An isoleucine on a strand of the target lies beneath the helix of a 67-residue minibinder, whose own second strand pairs with the target's backbone alongside it. The target is 2-amino-4-hydroxy-6-hydroxymethyldihydropteridine pyrophosphokinase from a Parachlamydiaceae bacterium. Every structure and binding change here is a computational prediction, not an observation.

Target sequence: MDTVYVALGGNIGDAASTITDAAEAIQALPQIEAFNISRYYLTTPVSPIPQNHYVNAVCSFKTKQGLLPLFAELQKIEQHLGKGVKRKDAPRVIDLDLLFYGVVNFKGEDMRGSELRVPHNDWKDRLFVLLPLLDLTDEITITTSDGVKKINLKEHVKNFPNPHHETIIVLKENFYRGGDGTKRTS

Starting binder: MKARLKLAEGYEIIARGAESLEELKRRLRIAKRVLEEHPGYEPDMTIKDDGVIVDGEIIPFQPDNEN

The two are predicted to dock like this:
Amino acid sequence: MDTVYVALGGNIGDAASTITDAAEAIQALPQIEAFNISRYYLTTPVSPIPQNHYVNAVCSFKTKQGLLPLFAELQKIEQHLGKGVKRKDAPRVIDLDLLFYGVVNFKGEDMRGSELRVPHNDWKDRLFVLLPLLDLTDEITITTSDGVKKINLKEHVKNFPNPHHETIIVLKENFYRGGDGTKRTS
Amino acid sequence: MKARLKLAEGYEIIARGAESLEELKRRLRIAKRVLEEHPGYEPDMTIKDDGVIVDGEIIPFQPDNEN
């Protein structure tokens, strides 16, 4: 089984509720085990100009599904949740980004010609990815051209210069709906 | 300069990488306003030159670099 990390993001309507719906849909996929989700994070605008706020989370799980079938299922969830918007030209309501799939290093295309890169290109450059990821794990193992590498997320976040000057609001714990949330098995 | 504020109801504000006190204070004021507008939560926070008073406790501003 491979450990997978998926970033969830939205900036339209009740983004926290939409992220929760997406997380529930991911958890309901076949062969998903040990599902967990981070706290939800809101990124405030850098300037006072009115802008949509982003809400972000990361989930983790173990799966026997292959990388490409899993990516296709995530795209289906994105499209299904976007159906709540009646206009054809409306922006997408939710983004699901595959951050890591085990230690796999992959760059290629799906059957539609959509580019897929794992690890995700920007995973180490944004607080709204790093902070929720750190809620789930202290380290990430990846494969580089120089071999397998372990990255200490605590040290990376501690020394992170925050080049985009993000200000993050940590939203209430237990945004996940079930009333009592998802409890840890151990 | 940075600040990490634990607020009531489980909210937190995290600001890092400010290059001046005035930038940090401005970003914290914006974050406070965002919480007041959406989800309509009014944090008990008062922004000062040396930190933020949260629920009567002073939380000092800190440098970004830590040894």

Each round makes substitutions in the baseline, the best binder so far.

Round one is Val34Asp, in the binder's helix, where valine rests against the target's Leu42, Thr44, His53 and Ile169. My read of the prediction is a loss in affinity. The variant has no reliable pose, probably because a charge is costly to bury in this largely nonpolar patch. Valine stays.

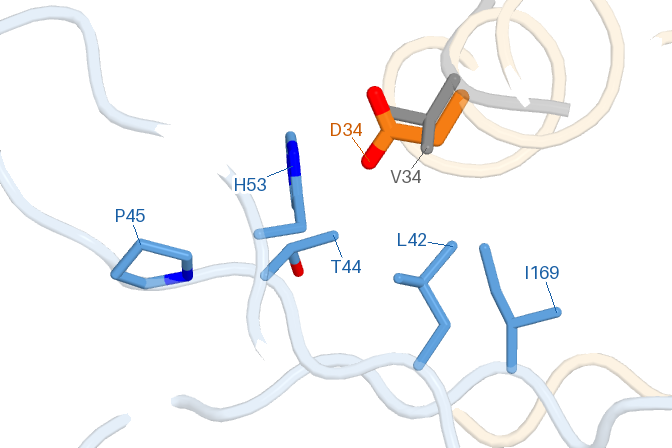
Val34Asp near target Leu42, Thr44, His53 and Ile169, with the old side chain gray, the new one orange and target residues blue. Each close-up shows one of several predicted models, with close polar atoms joined by dashes; the text counts only contacts that most of the models share.

Round two tries Arg27Lys. This helix arginine hydrogen-bonds to the target's Thr167 and the backbone of Glu166. The modelled grip loosens, and the binder cannot be placed with confidence. Lysine keeps the charge, so the reach and multiple donors of arginine's guanidinium group likely matter. Arginine stays.

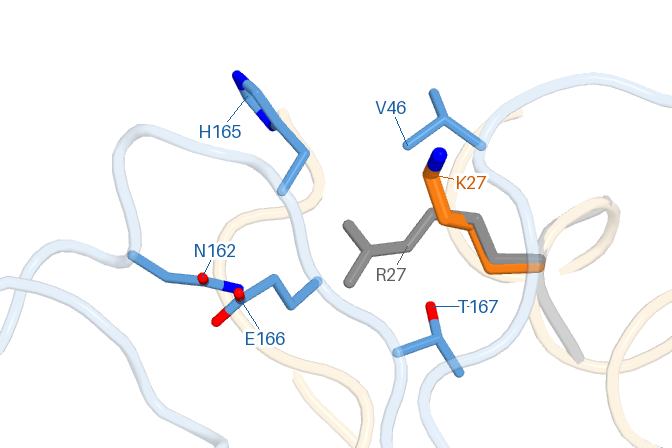
Arg27Lys, overlaid on the earlier design's pose, near target His165, Glu166 and Thr167.

Round three combines the loop substitutions Arg16Pro, His38Arg and Gln62Lys. Arg16 hydrogen-bonds to the backbone of target Val157 and, through its own backbone, to Asn162; the other two have no lasting contact. The variant is a stronger predicted binder and becomes the baseline.

Pro16 keeps the backbone bond and nestles against the target's Leu127 and Asn162, while Arg38 grazes Leu42 and Leu171, and Lys62 stays clear. Elsewhere, Gly17 loses its bond to target His165, but Ile14 meets Leu131, Ile30 meets Pro45, and Glu37 bonds to His53. Proline may stiffen the loop in a useful shape, though the credit cannot be divided.

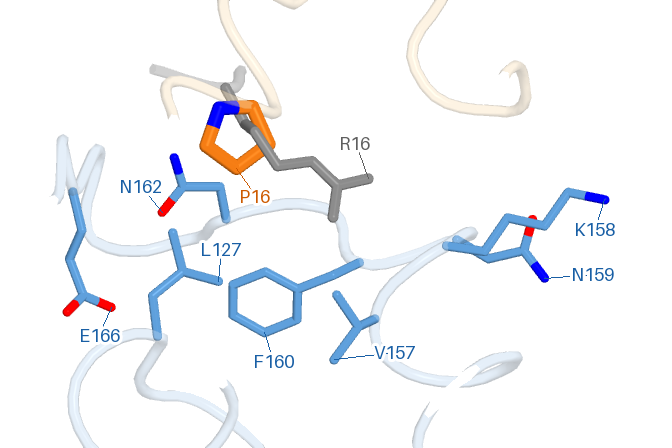
Arg16Pro near target Leu127, Val157 and Asn162.

Round four, Glu9Ser, replaces a loop glutamate that forms a salt bridge with target Lys172. Predicted binding is judged better, and the serine is carried forward. It lies against Lys172, and the binder's Tyr11 now reaches target Glu173. An exposed salt bridge may be worth less than the closer fit a small residue allows.

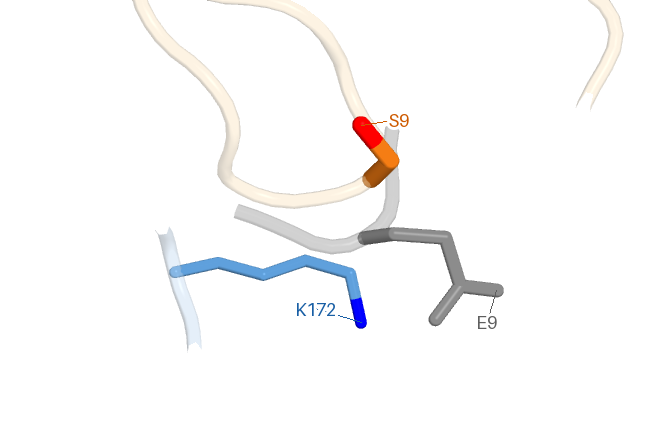
Glu9Ser beside target Lys172.

Round five brings Glu12Val, Glu23Ile and Ala31Leu. On the pairing strand, Glu12 touches target Val170 and bonds to it backbone to backbone. In the helix, Glu23 hydrogen-bonds to His165, and Ala31 brushes Thr44, Thr167 and Ile169. With these in place, the binder is predicted to fall far short of the baseline and is dropped. No dependable pose emerges. Leucine may crowd the helix, or the lost polar groups may matter; this round cannot say which.

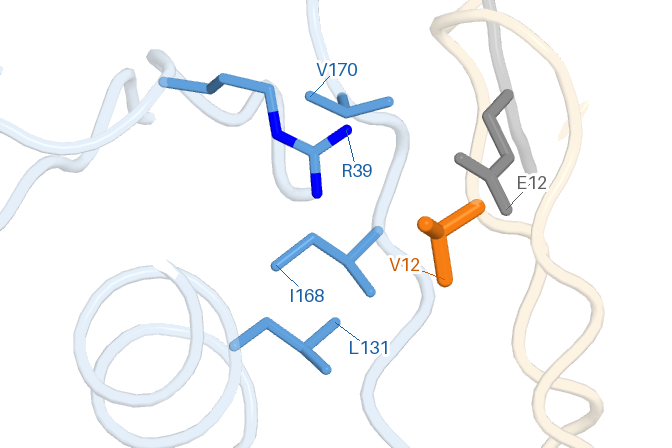
Glu12Val near target Arg39, Ile168 and Val170.

Round six tests Arg27Val, where arginine bonds to the backbone of target Glu166. Here my read is a large predicted loss in affinity, with no trustworthy pose. Valine's side chain is short and donates no hydrogen bonds, which fits the inference drawn from lysine. Arginine again stays.

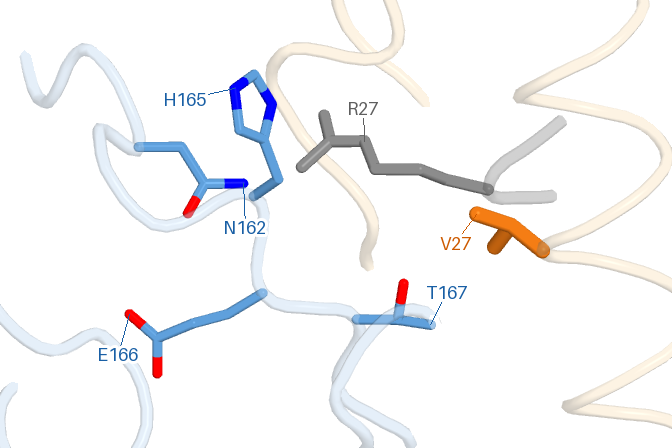
Arg27Val near target Glu166 and Thr167.

Round seven, Glu57Lys, reverses a charge on the binder's fifth strand, which has no persistent target contact here. The computed grip neither tightens nor loosens appreciably. Lysine also stays off the target, plausibly explaining the indifference, although Tyr11 picks up a contact with target Ile169. The baseline stands.

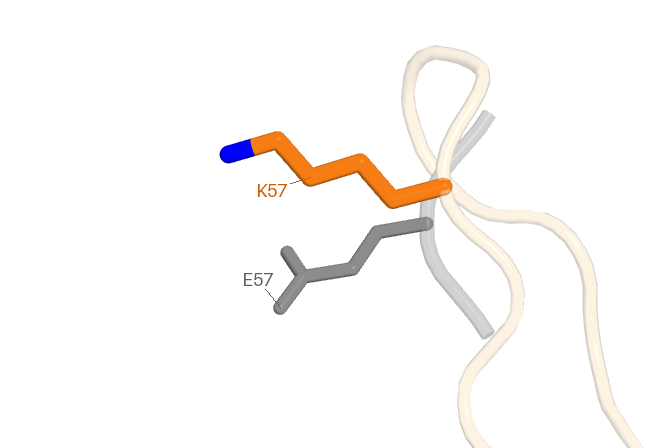
Arg4His is not yet involved in this view of Glu57Lys, with no target residue close enough to draw.

Round eight is Arg4His, on the first strand. Arg4 has no stable contact in the baseline, though in the starting design it sat near the target's like-charged Arg39. The variant is expected to bind more strongly and is adopted. Histidine makes no steady contact either, but the binder's Glu12 regains its original salt bridge to Arg39. Removing a nearby positive charge may free that pairing.

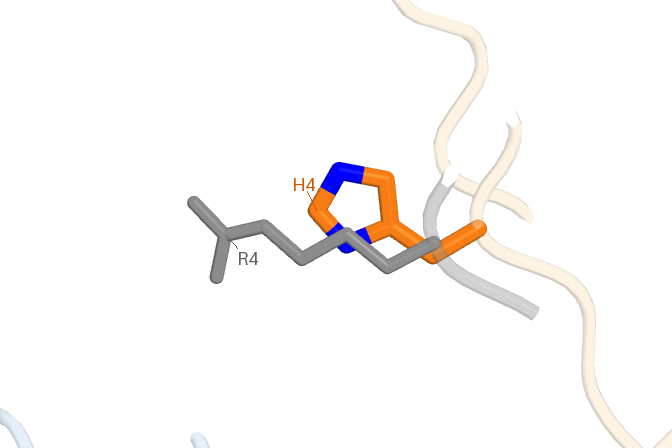
Arg4His, with no target residue close enough to draw.

Round nine makes Ala8Lys, at a loop position that does not engage the target. Modelled binding is judged worse, so alanine remains. Lysine finds no partner, and Ala31 settles onto target Ile169; these contacts do not explain the loss.

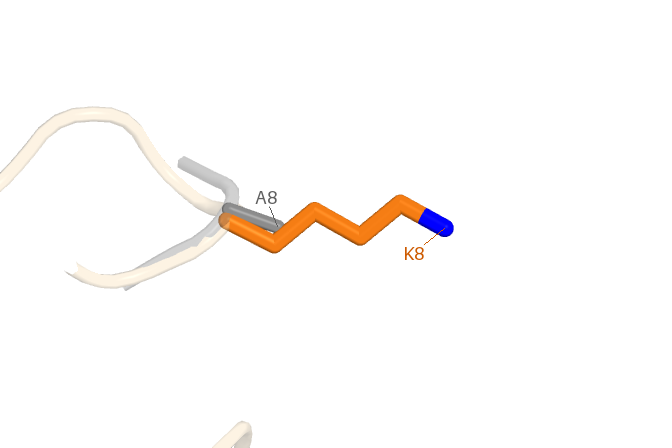
Ala8Lys, with no target residue near enough to show.

Round ten pairs Gly17Gln with Glu37Trp. The loop glycine skims the target's Pro161 and Asn162, and the helix glutamate hydrogen-bonds to His53. In the prediction, this binder underperforms the baseline by a wide margin and is set aside. Gln17 presses on Pro161 and Asn162, Trp37 lies against His53 without the bond, and Ala31 contacts Ile169. The added packing may fail to repay the loss of that bond or of glycine's backbone freedom.

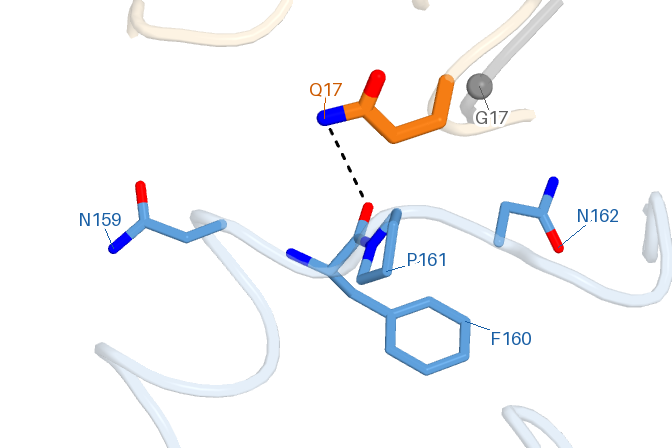
Gly17Gln near target Pro161 and Asn162.

Round eleven combines Glu12Asp, Arg27Glu and Asp64Asn. Glu12 bridges to target Arg39 and pairs with Val170, Arg27 bonds to Glu166's backbone and Thr167, and Asp64 lightly touches Lys158. I read the prediction as a steep drop in affinity, and the variant, lacking a credible pose, is discarded. Losing Arg27 is a likely contributor given the earlier single substitutions, but the shorter Asp12 might also struggle to reach Arg39.

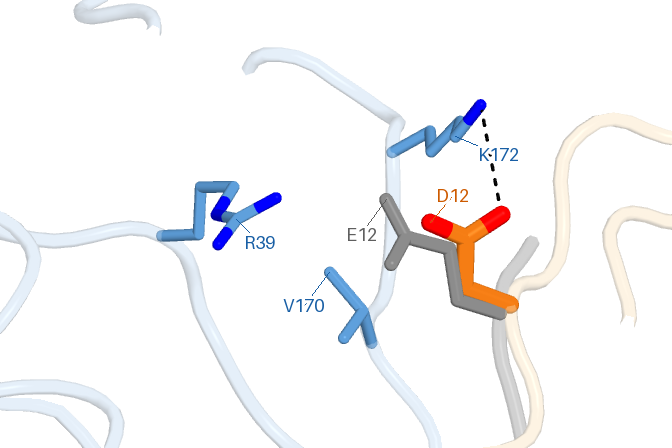
Glu12Asp near target Arg39, Val170 and Lys172.

Round twelve introduces Leu7Phe on the first strand and Asp50Asn in a loop, neither in regular contact with the target. The predicted grip tightens, and both join the baseline. The new side chains also stay off the target, so contacts offer no explanation; an effect on the binder's own fold is possible.

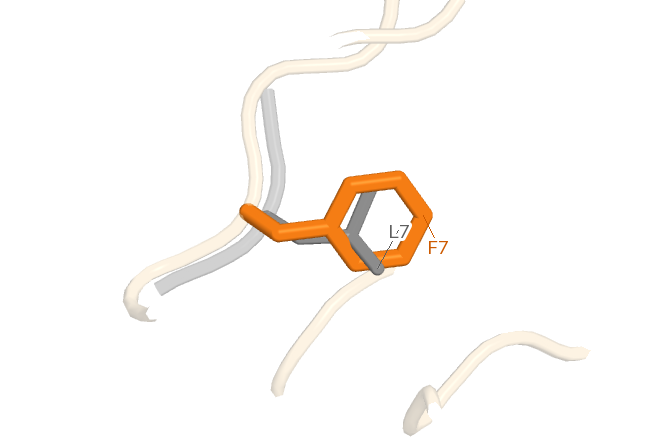
Leu7Phe, with no target residue within drawing range.

Round thirteen tries Glu19Lys and Glu42Pro, replacing binder loop residues with no sustained target contact. The variant is a weaker predicted binder and is not kept. Neither new residue engages the target. Arg38 leans onto target Leu171, but Tyr11 loses Glu173 and Glu37 loses its bond to His53, suggesting an indirect shift of the interface.

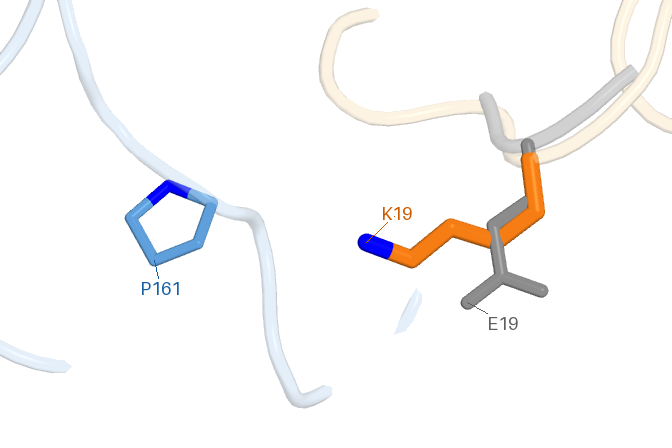
Glu19Lys near target Pro161.

Round fourteen makes Ala15Leu, Glu23Tyr and Arg38Lys. Ala15 sits against target Thr167, Glu23 bonds to His165, and Arg38 now forms a salt bridge with Glu173. Computed binding is judged much worse, so the baseline holds.

Leu15 still touches Thr167, but Tyr23 only grazes Val46 and His165, and Lys38 only brushes Leu42 and Leu171. Arg27 abandons Glu166 for the target's Thr44 and Pro45. The lost polar links and displaced arginine could each contribute.

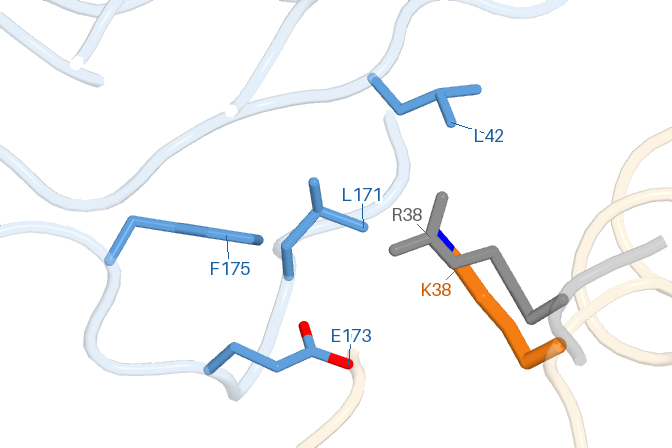
Arg38Lys near target Leu42, Leu171, Glu173 and Phe175.

Round fifteen pairs Glu42Pro with Val52Ala on the binder's fourth strand; neither original residue holds on to the target. With both in place, the binder is modelled to trail the baseline badly and is rejected. The replacements make no steady contact, and Glu37 again loses target His53. Proline may distort the loop following the helix, and alanine may weaken the fold, but neither is tested alone.

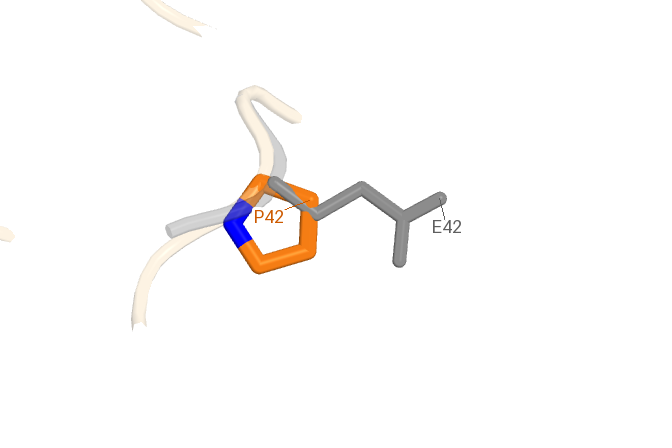
Glu42Pro, with no target residue close enough to appear.

The best design overall comes from round twelve and carries Arg4His, Leu7Phe, Glu9Ser, Arg16Pro, His38Arg, Asp50Asn and Gln62Lys. It is predicted to bind far better than the start, with a confidently modelled interface.

Final binder: MKAHLKFASGYEIIAPGAESLEELKRRLRIAKRVLEERPGYEPDMTIKDNGVIVDGEIIPFKPDNEN

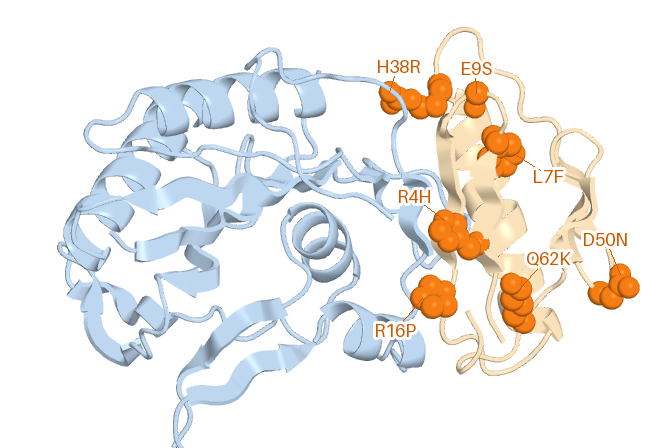
The final complex, with the target pale blue, the binder pale orange and side chains that differ from the start as orange spheres.

For this target, the predictions favor a binder strand that pairs with its Ile168 and Val170 through Ile14 and Glu12, with the glutamate also reaching Arg39 and Tyr11 covering Leu171 to Glu173. On the helix, the clearest preferences are arginine at 27, bonding to target Glu166 and Thr167, and a nonpolar residue such as valine at 34, over Leu42 and Ile169.

With less certainty, they favor proline at binder position 16 against Leu127, glutamates at 23 and 37 for the target's His165 and His53, and arginine at 38 for Glu173. Serine at 9 and histidine at 4 each improve predicted binding on their own. Avoid aspartate at 34 and replacements for Arg27, and be wary of added bulk at 15, 17 and 31 or proline at 42, which appear only in unfavorable combinations.